# A nanobody against a bacterial AIG2-like protein

## The starting interface

The starting design is a 116-residue nanobody that rests all three CDR loops and part of its framework against strands and loops of a bacterial gamma-glutamylcyclotransferase AIG2-like domain-containing protein. Every structure and every effect on binding described here is a model's estimate, not a measurement.

Target sequence: MRPELLFVYGTLRRGAGSRMHGLIARSGTFVGMATFQGLLYRIGTYPGAVASANPRHTVLGEIYRLRAPDFVFRRLDRYEGCGPGFGQDPEYARKRCPLTLASGEAVQAWIYLYIHHTEDLPLIPSGDFLHRSAR

Starting nanobody: QVQLQESGGGLVQAGGSLRLSCAASGNIDSINYMGWYRQAPGKEREFVAGIIGSYTSYADSVKGRFTISRDNAKNTVYLQMNSLKPEDTAVYYCAARGTTSPGLYWGQGTQVTVSS

Predicted structure:
């Protein structure tokens, strides 16, 4: 059974409020922080990332190595409303993309990318959904 | 296509501080990662600190003592090394990666020697 890497940048991150993070944490191992070359938008209470050709555009997230990827992805696809057999108007598509770990290592990981129009959505300029300016 | 030049190494007594600099030139717009690595005599090169956008990461052995920062206007990354110990003695290398690069670009290295 080959483990798969999953990159999460929004509500699935540790401490972001979704109980689905518990599924990820129980079924895998935290690998590290990483960035995806993209832009992060706010969609109401949750975010969506899209790819960017500009290497200065970064989305910060967490990478997990999943021990049971088929089981986890089946549940996450339902939660994100994507994948085969889900919704007539899904908001996300799961794609495998290259990413850079904070150690400098390049990896391939699955990411849920937002697939609707973003022109009317607020940008999250930091690229970090959990960015908190306490002061 | 990317050149990295380290500076700031030297000899310092234990408990002291040094600040390393690494200036990048060439095709720098494609770089999304910069970092510091070190190699002590008889040991393998190891990760020290890295920076991706605003996110920083550190090896456990240097957390709380070393700080990586980046000046995008000068295309320069820094490593502030405080509370230096003799075990920090090594050649320190700057490294960078572009988003499409299969490997790291490396600088020539700068010697840091911490005497007891």

Numbering is sequential along each chain; substitutions are always in the binder, and target residues are marked as such. In CDR1, D29 forms a salt bridge with target R56, while Y33 joins framework Y37 and F47 around target S103. In CDR2, I52 lies against target T35 and T100, and Y55 against target M33, L60 and A102. In CDR3, R97 hydrogen-bonds to the backbone of target G104, and T99 to target Q37.

## The loops facing target P55 to L60

The first step alters the binder by D29S, R97K and T99W, and its predicted grip is greatly loosened. The variant cannot be placed reliably, so its contacts are unknown. Losing the salt bridge, shortening the basic side chain and inserting a bulky indole could each contribute.

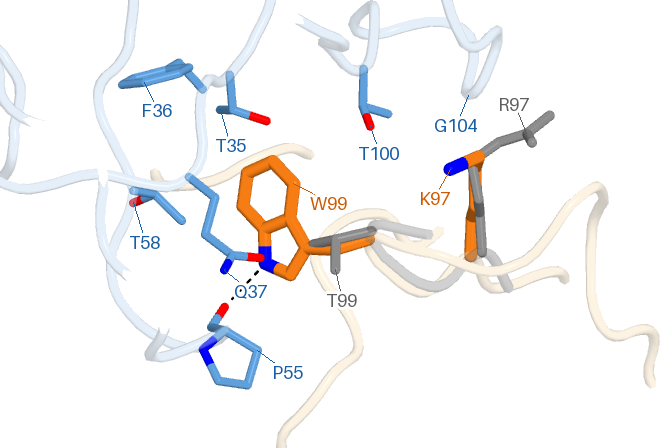
T99W and R97K near target Q37 and G104, with old side chains gray, new ones orange and target residues blue. Throughout, dashed lines are the polar contacts of just the one model drawn; the discussion ignores those that don't recur across predictions.

The predicted consequence of G53R, S54D and T56A is strengthened binding, and all three are kept. None of these CDR2 positions previously held a stable contact. Now R53 hydrogen-bonds to target T58 and the backbone of target S126, and leans on target L60, as suits a long side chain with a polar tip. The pose also shifts, letting N32 bond to target T35 while I52 loses contacts, so arginine may not explain everything.

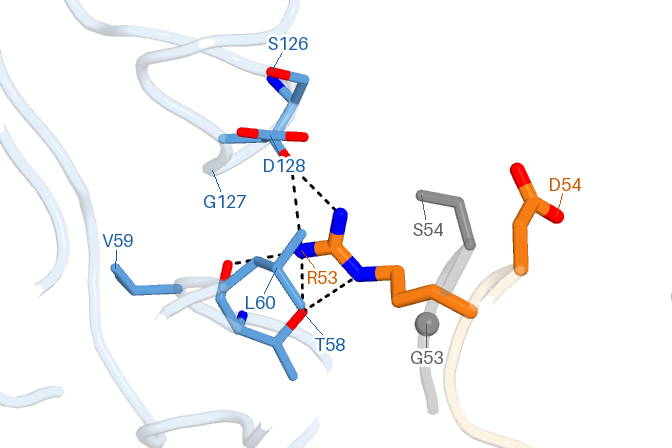
G53R and S54D with target T58, L60, S126 and D128.

The Y33A, T99Y variant is predicted to outperform the best design so far, and replaces it. Y33 had covered target T100 and A102 to G104, whereas alanine meets only target A102. Position 99 trades contacts around target T35 to Q37 for a ring lying against target P55, R56 and T58. That broad surface plausibly compensates for the smaller residue 33 and for the D29 salt bridge, which gives way to a backbone hydrogen bond.

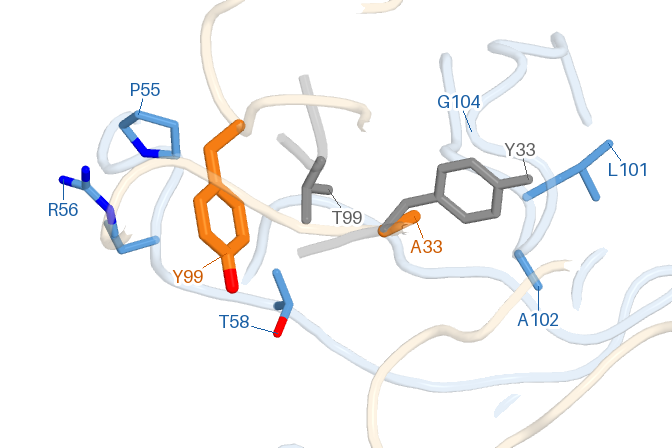
T99Y and Y33A with target P55, R56, T58 and A102.

## CDR2 and its neighbours

Carrying G50R, Y55D and T100R, the binder is probably far weaker than the best design so far, and has no dependable pose. G50 had grazed target A102, binder T100 had rested on target P55, and Y55 had touched target M33 and L60 while bonding to target D128. The arginines may crowd the interface, and aspartate may repel target D128.

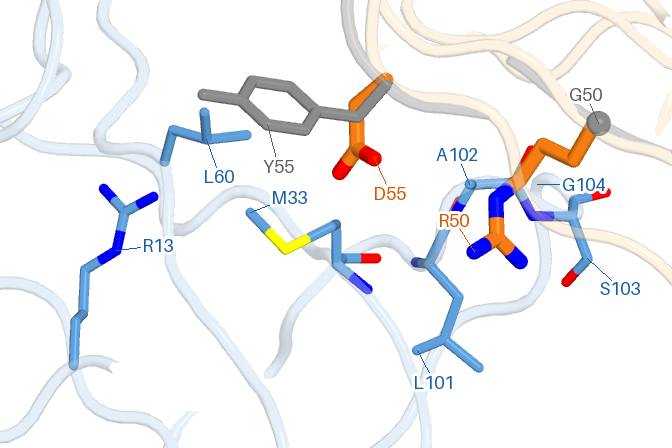
Y55D and G50R near target M33, L60 and A102.

All told, the R53W, Y55H variant is expected to bind much more weakly. Its placement is uncertain, but tryptophan seems unlikely to reproduce arginine's hydrogen bonds to both target T58 and S126. Histidine also shortens the reach towards target D128.

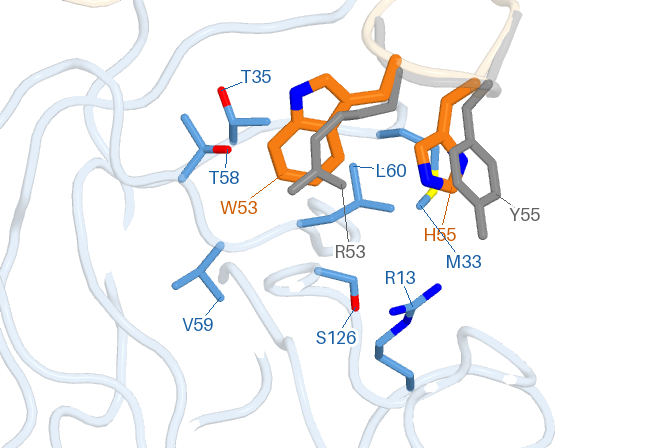
R53W and Y55H near target M33, T58, L60 and S126.

Modelling places R53H with Y55M far below the best design so far, again without a settled pose. Methionine should suit the nonpolar target M33 and L60, which casts suspicion on the short histidine at 53, although the pair cannot be separated.

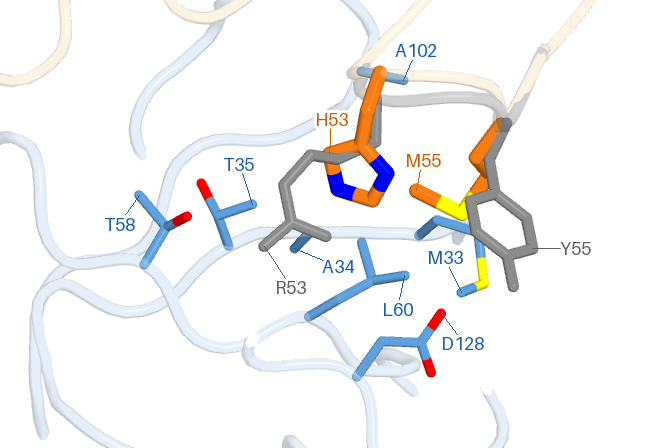
Y55M and R53H near target M33, T58, L60 and D128.

Reverting two positions by R53G and Y99T sharply loosens the predicted grip, leaving the pose unresolved. Both removed side chains had touched target T58. The starting design managed without them, so the current interface appears to have become dependent on one or both.

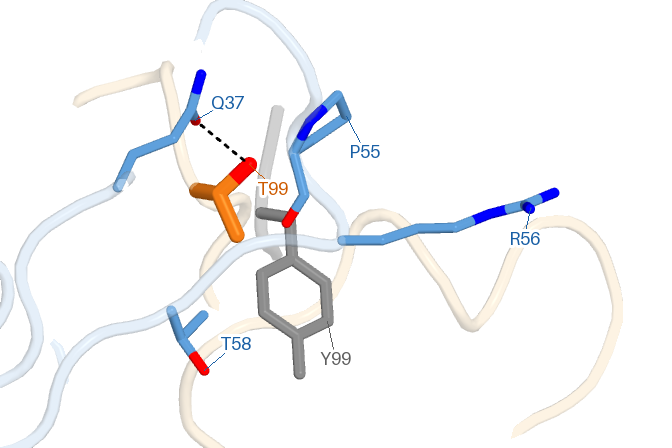
Y99T with target P55, R56 and T58.

The computed consequence of D29S, S30H and L104H is severely weakened binding. D29 had bonded to target R56 through a backbone contact, S30 had brushed the same residue, and binder L104 had covered target G104. A polar ring may suit that last contact poorly, but no trustworthy pose exists to confirm it.

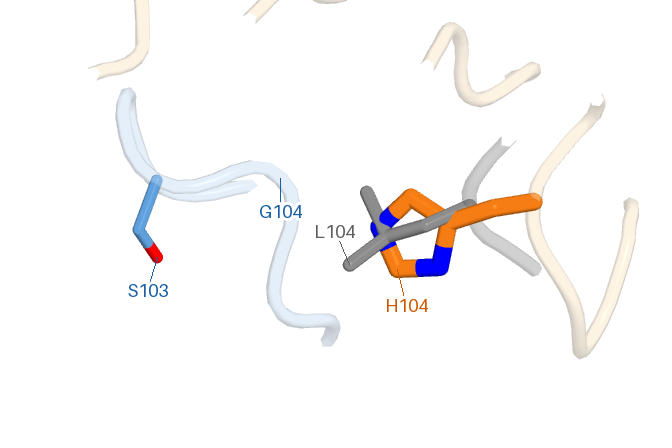
L104H beside target S103 and G104.

The I52Y, Y55K variant is predicted to fare far worse than the best design so far, with no clear placement. I52 had nestled among target T35, L101 and A102, where tyrosine may be too large; lysine also changes the contact with target M33 and L60. All of these variants since Y33A and T99Y are set aside.

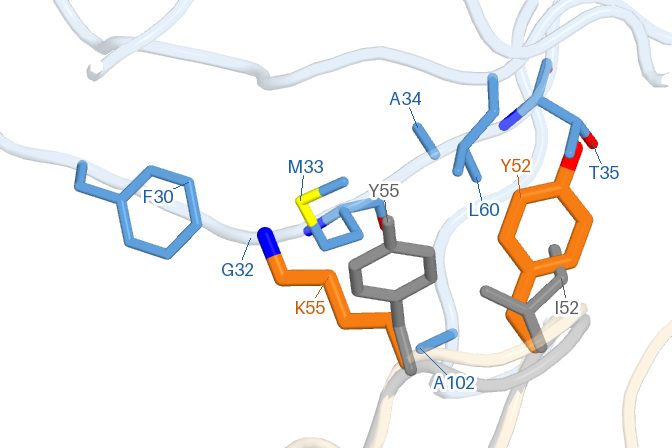
I52Y and Y55K near target M33, T35, L60 and A102.

## The periphery and the patch around target T100

With G98L and P102E, the binder is probably stronger, and both are carried forward. Neither CDR3 position holds a lasting contact before or after, so the contacts do not explain the gain. A change in the loop's preferred shape is one possibility.

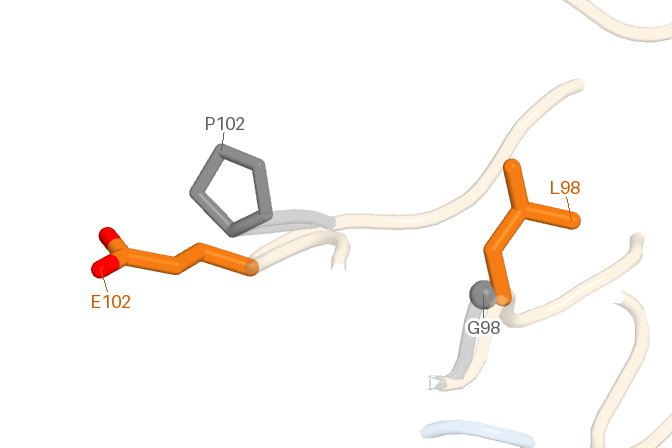
G98L and P102E, with no target residue near enough to draw.

Overall, the N32L, I51L variant is expected to bind more strongly and becomes the best design so far. Position 32 exchanges a hydrogen bond with target T35 for nonpolar contact with target T100, while position 51 still only skims target A102. I52 gains target M33 and T100 as A33 loosens from target A102, suggesting that this patch rewards aliphatic packing.

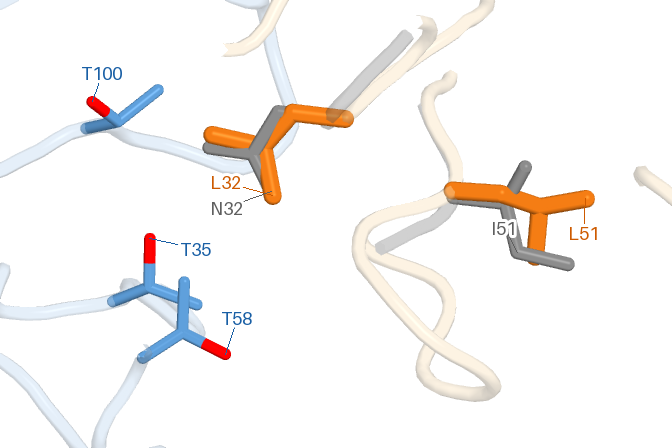
N32L and I51L with target T35, T58 and T100.

Prediction puts D29A with L51S about level with the best design so far, which is retained. Alanine keeps the backbone hydrogen bond to target R56, and serine stays marginal to target A102. Neither side chain seems essential, though I52 loses contact with target A34.

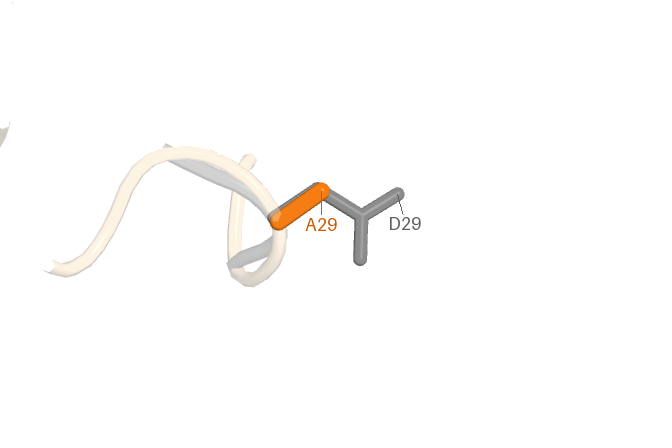
D29A, with no target residue near enough to draw.

## CDR3 and the target's P55–R56 loop

The binder is next altered by A33S, R97L and Y99D, and its modelled grip is greatly weakened, with no reliable pose. A33 had made only glancing contacts. Leucine cannot supply R97's side-chain hydrogen bonding near target G104, and aspartate lacks the ring that covered target P55, R56 and T58; either loss could matter.

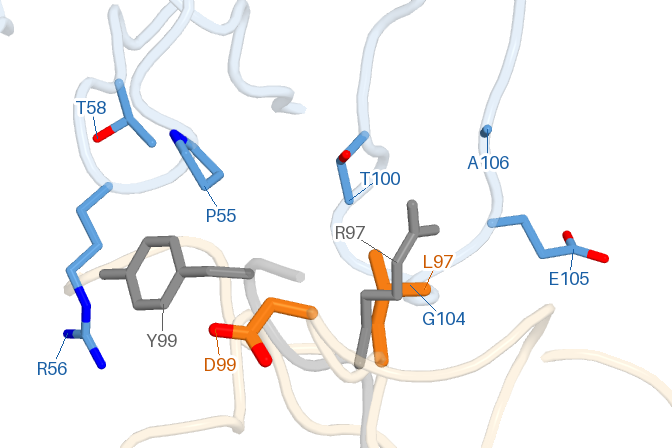
Y99D and R97L near target P55, R56, T58 and G104.

The expected result of D29E and Y99Q is weakened binding, so neither is adopted here. Position 29 loses its bond to target R56, and glutamine only brushes target P55 and R56, leaving target T58. Binder S57 also loses a hydrogen bond to the backbone of target M33. A flexible amide seems a poor substitute for the flat ring.

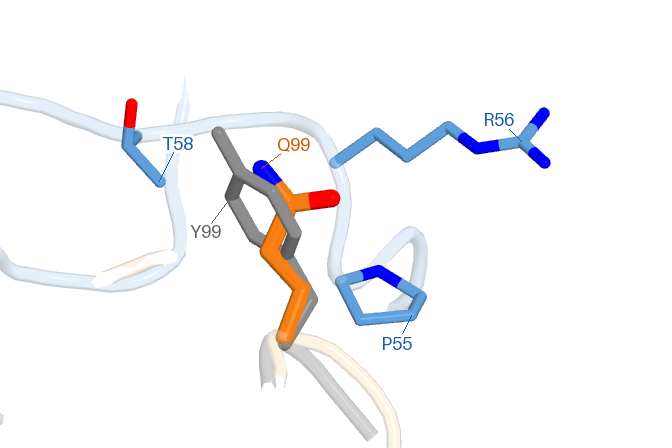
Y99Q with target P55, R56 and T58.

The S30W, Y99I variant is computed to perform worse than the best design so far, and is dropped. Tryptophan rests against target R56 where serine had hydrogen-bonded to it. Isoleucine keeps target P55 and R56 but misses target T58, suggesting that hydrophobicity alone may not replace tyrosine's reach.

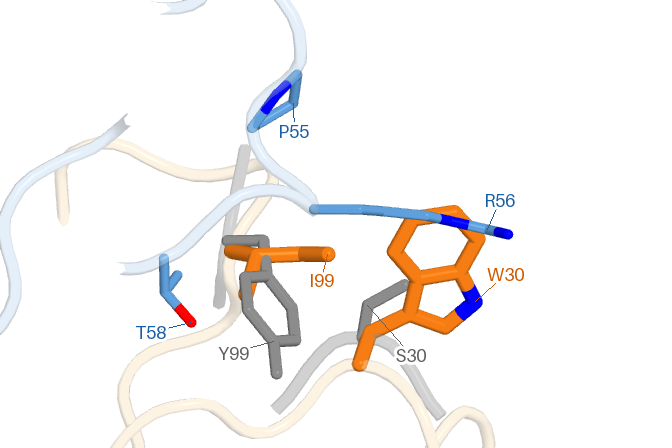
Y99I and S30W with target P55, R56 and T58.

## CDR2 along target G32 and M33

Carrying D29E, Y55G and S57T, the binder is probably stronger than the best design so far, and all three are kept. E29 holds the backbone bond to target R56. Glycine gives up Y55's contacts with target L60 and D128 and scarcely reaches target M33. T57 preserves the hydrogen bond to the backbone of target M33 and adds contact with target G32, plausibly through its methyl group.

No single substitution can take the credit. However, Y55 is evidently dispensable here, so its removal alone is unlikely to explain the earlier losses. Likewise, this result points to Y99Q as the likelier liability in the earlier pairing with D29E.

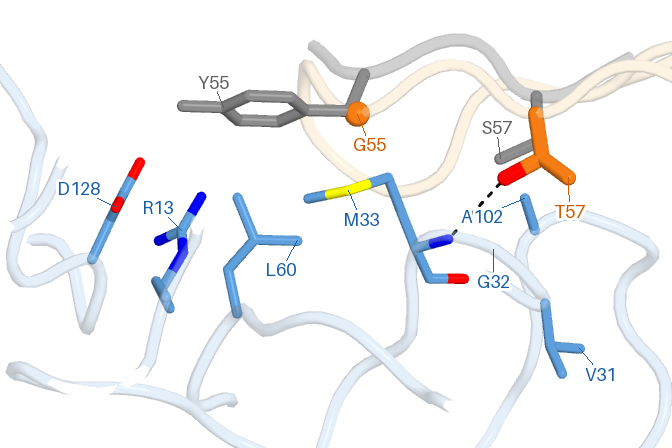
S57T and Y55G with target G32, M33, L60 and D128.

## What the target asks of a binder

This last design is the best overall, with a confidently modelled interface and far better predicted binding than the start.

Final nanobody: QVQLQESGGGLVQAGGSLRLSCAASGNIESILAMGWYRQAPGKEREFVAGLIRDGATYADSVKGRFTISRDNAKNTVYLQMNSLKPEDTAVYYCAARLYTSEGLYWGQGTQVTVSS

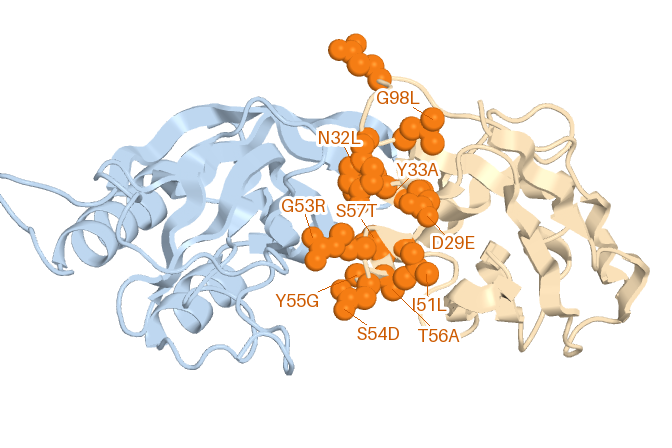
The final complex, with the target pale blue, the binder pale orange and side chains that differ from the start as orange spheres.

The predictions favor a long hydrogen-bond donor, R53, spanning target T58 and S126, and an aromatic Y99 across target P55, R56 and T58. They favor aliphatic L32 and I52 around target T100, and small hydroxyl residues at 30 and 57, facing target R56 and the backbone of target M33. Around target S103 and G104, the design retains Y37, F47, R97 and L104. Positions 29 and 51 appear tolerant, and 33 and 55 can be small. D54 sits near the like-charged target D128, so its retention does not show that it helps.

The predictions argue against replacing R53, Y99 or R97, adding bulk at 30, 50 or 52, and placing charge at 55. Each caution is an inference, because every step changes several residues together.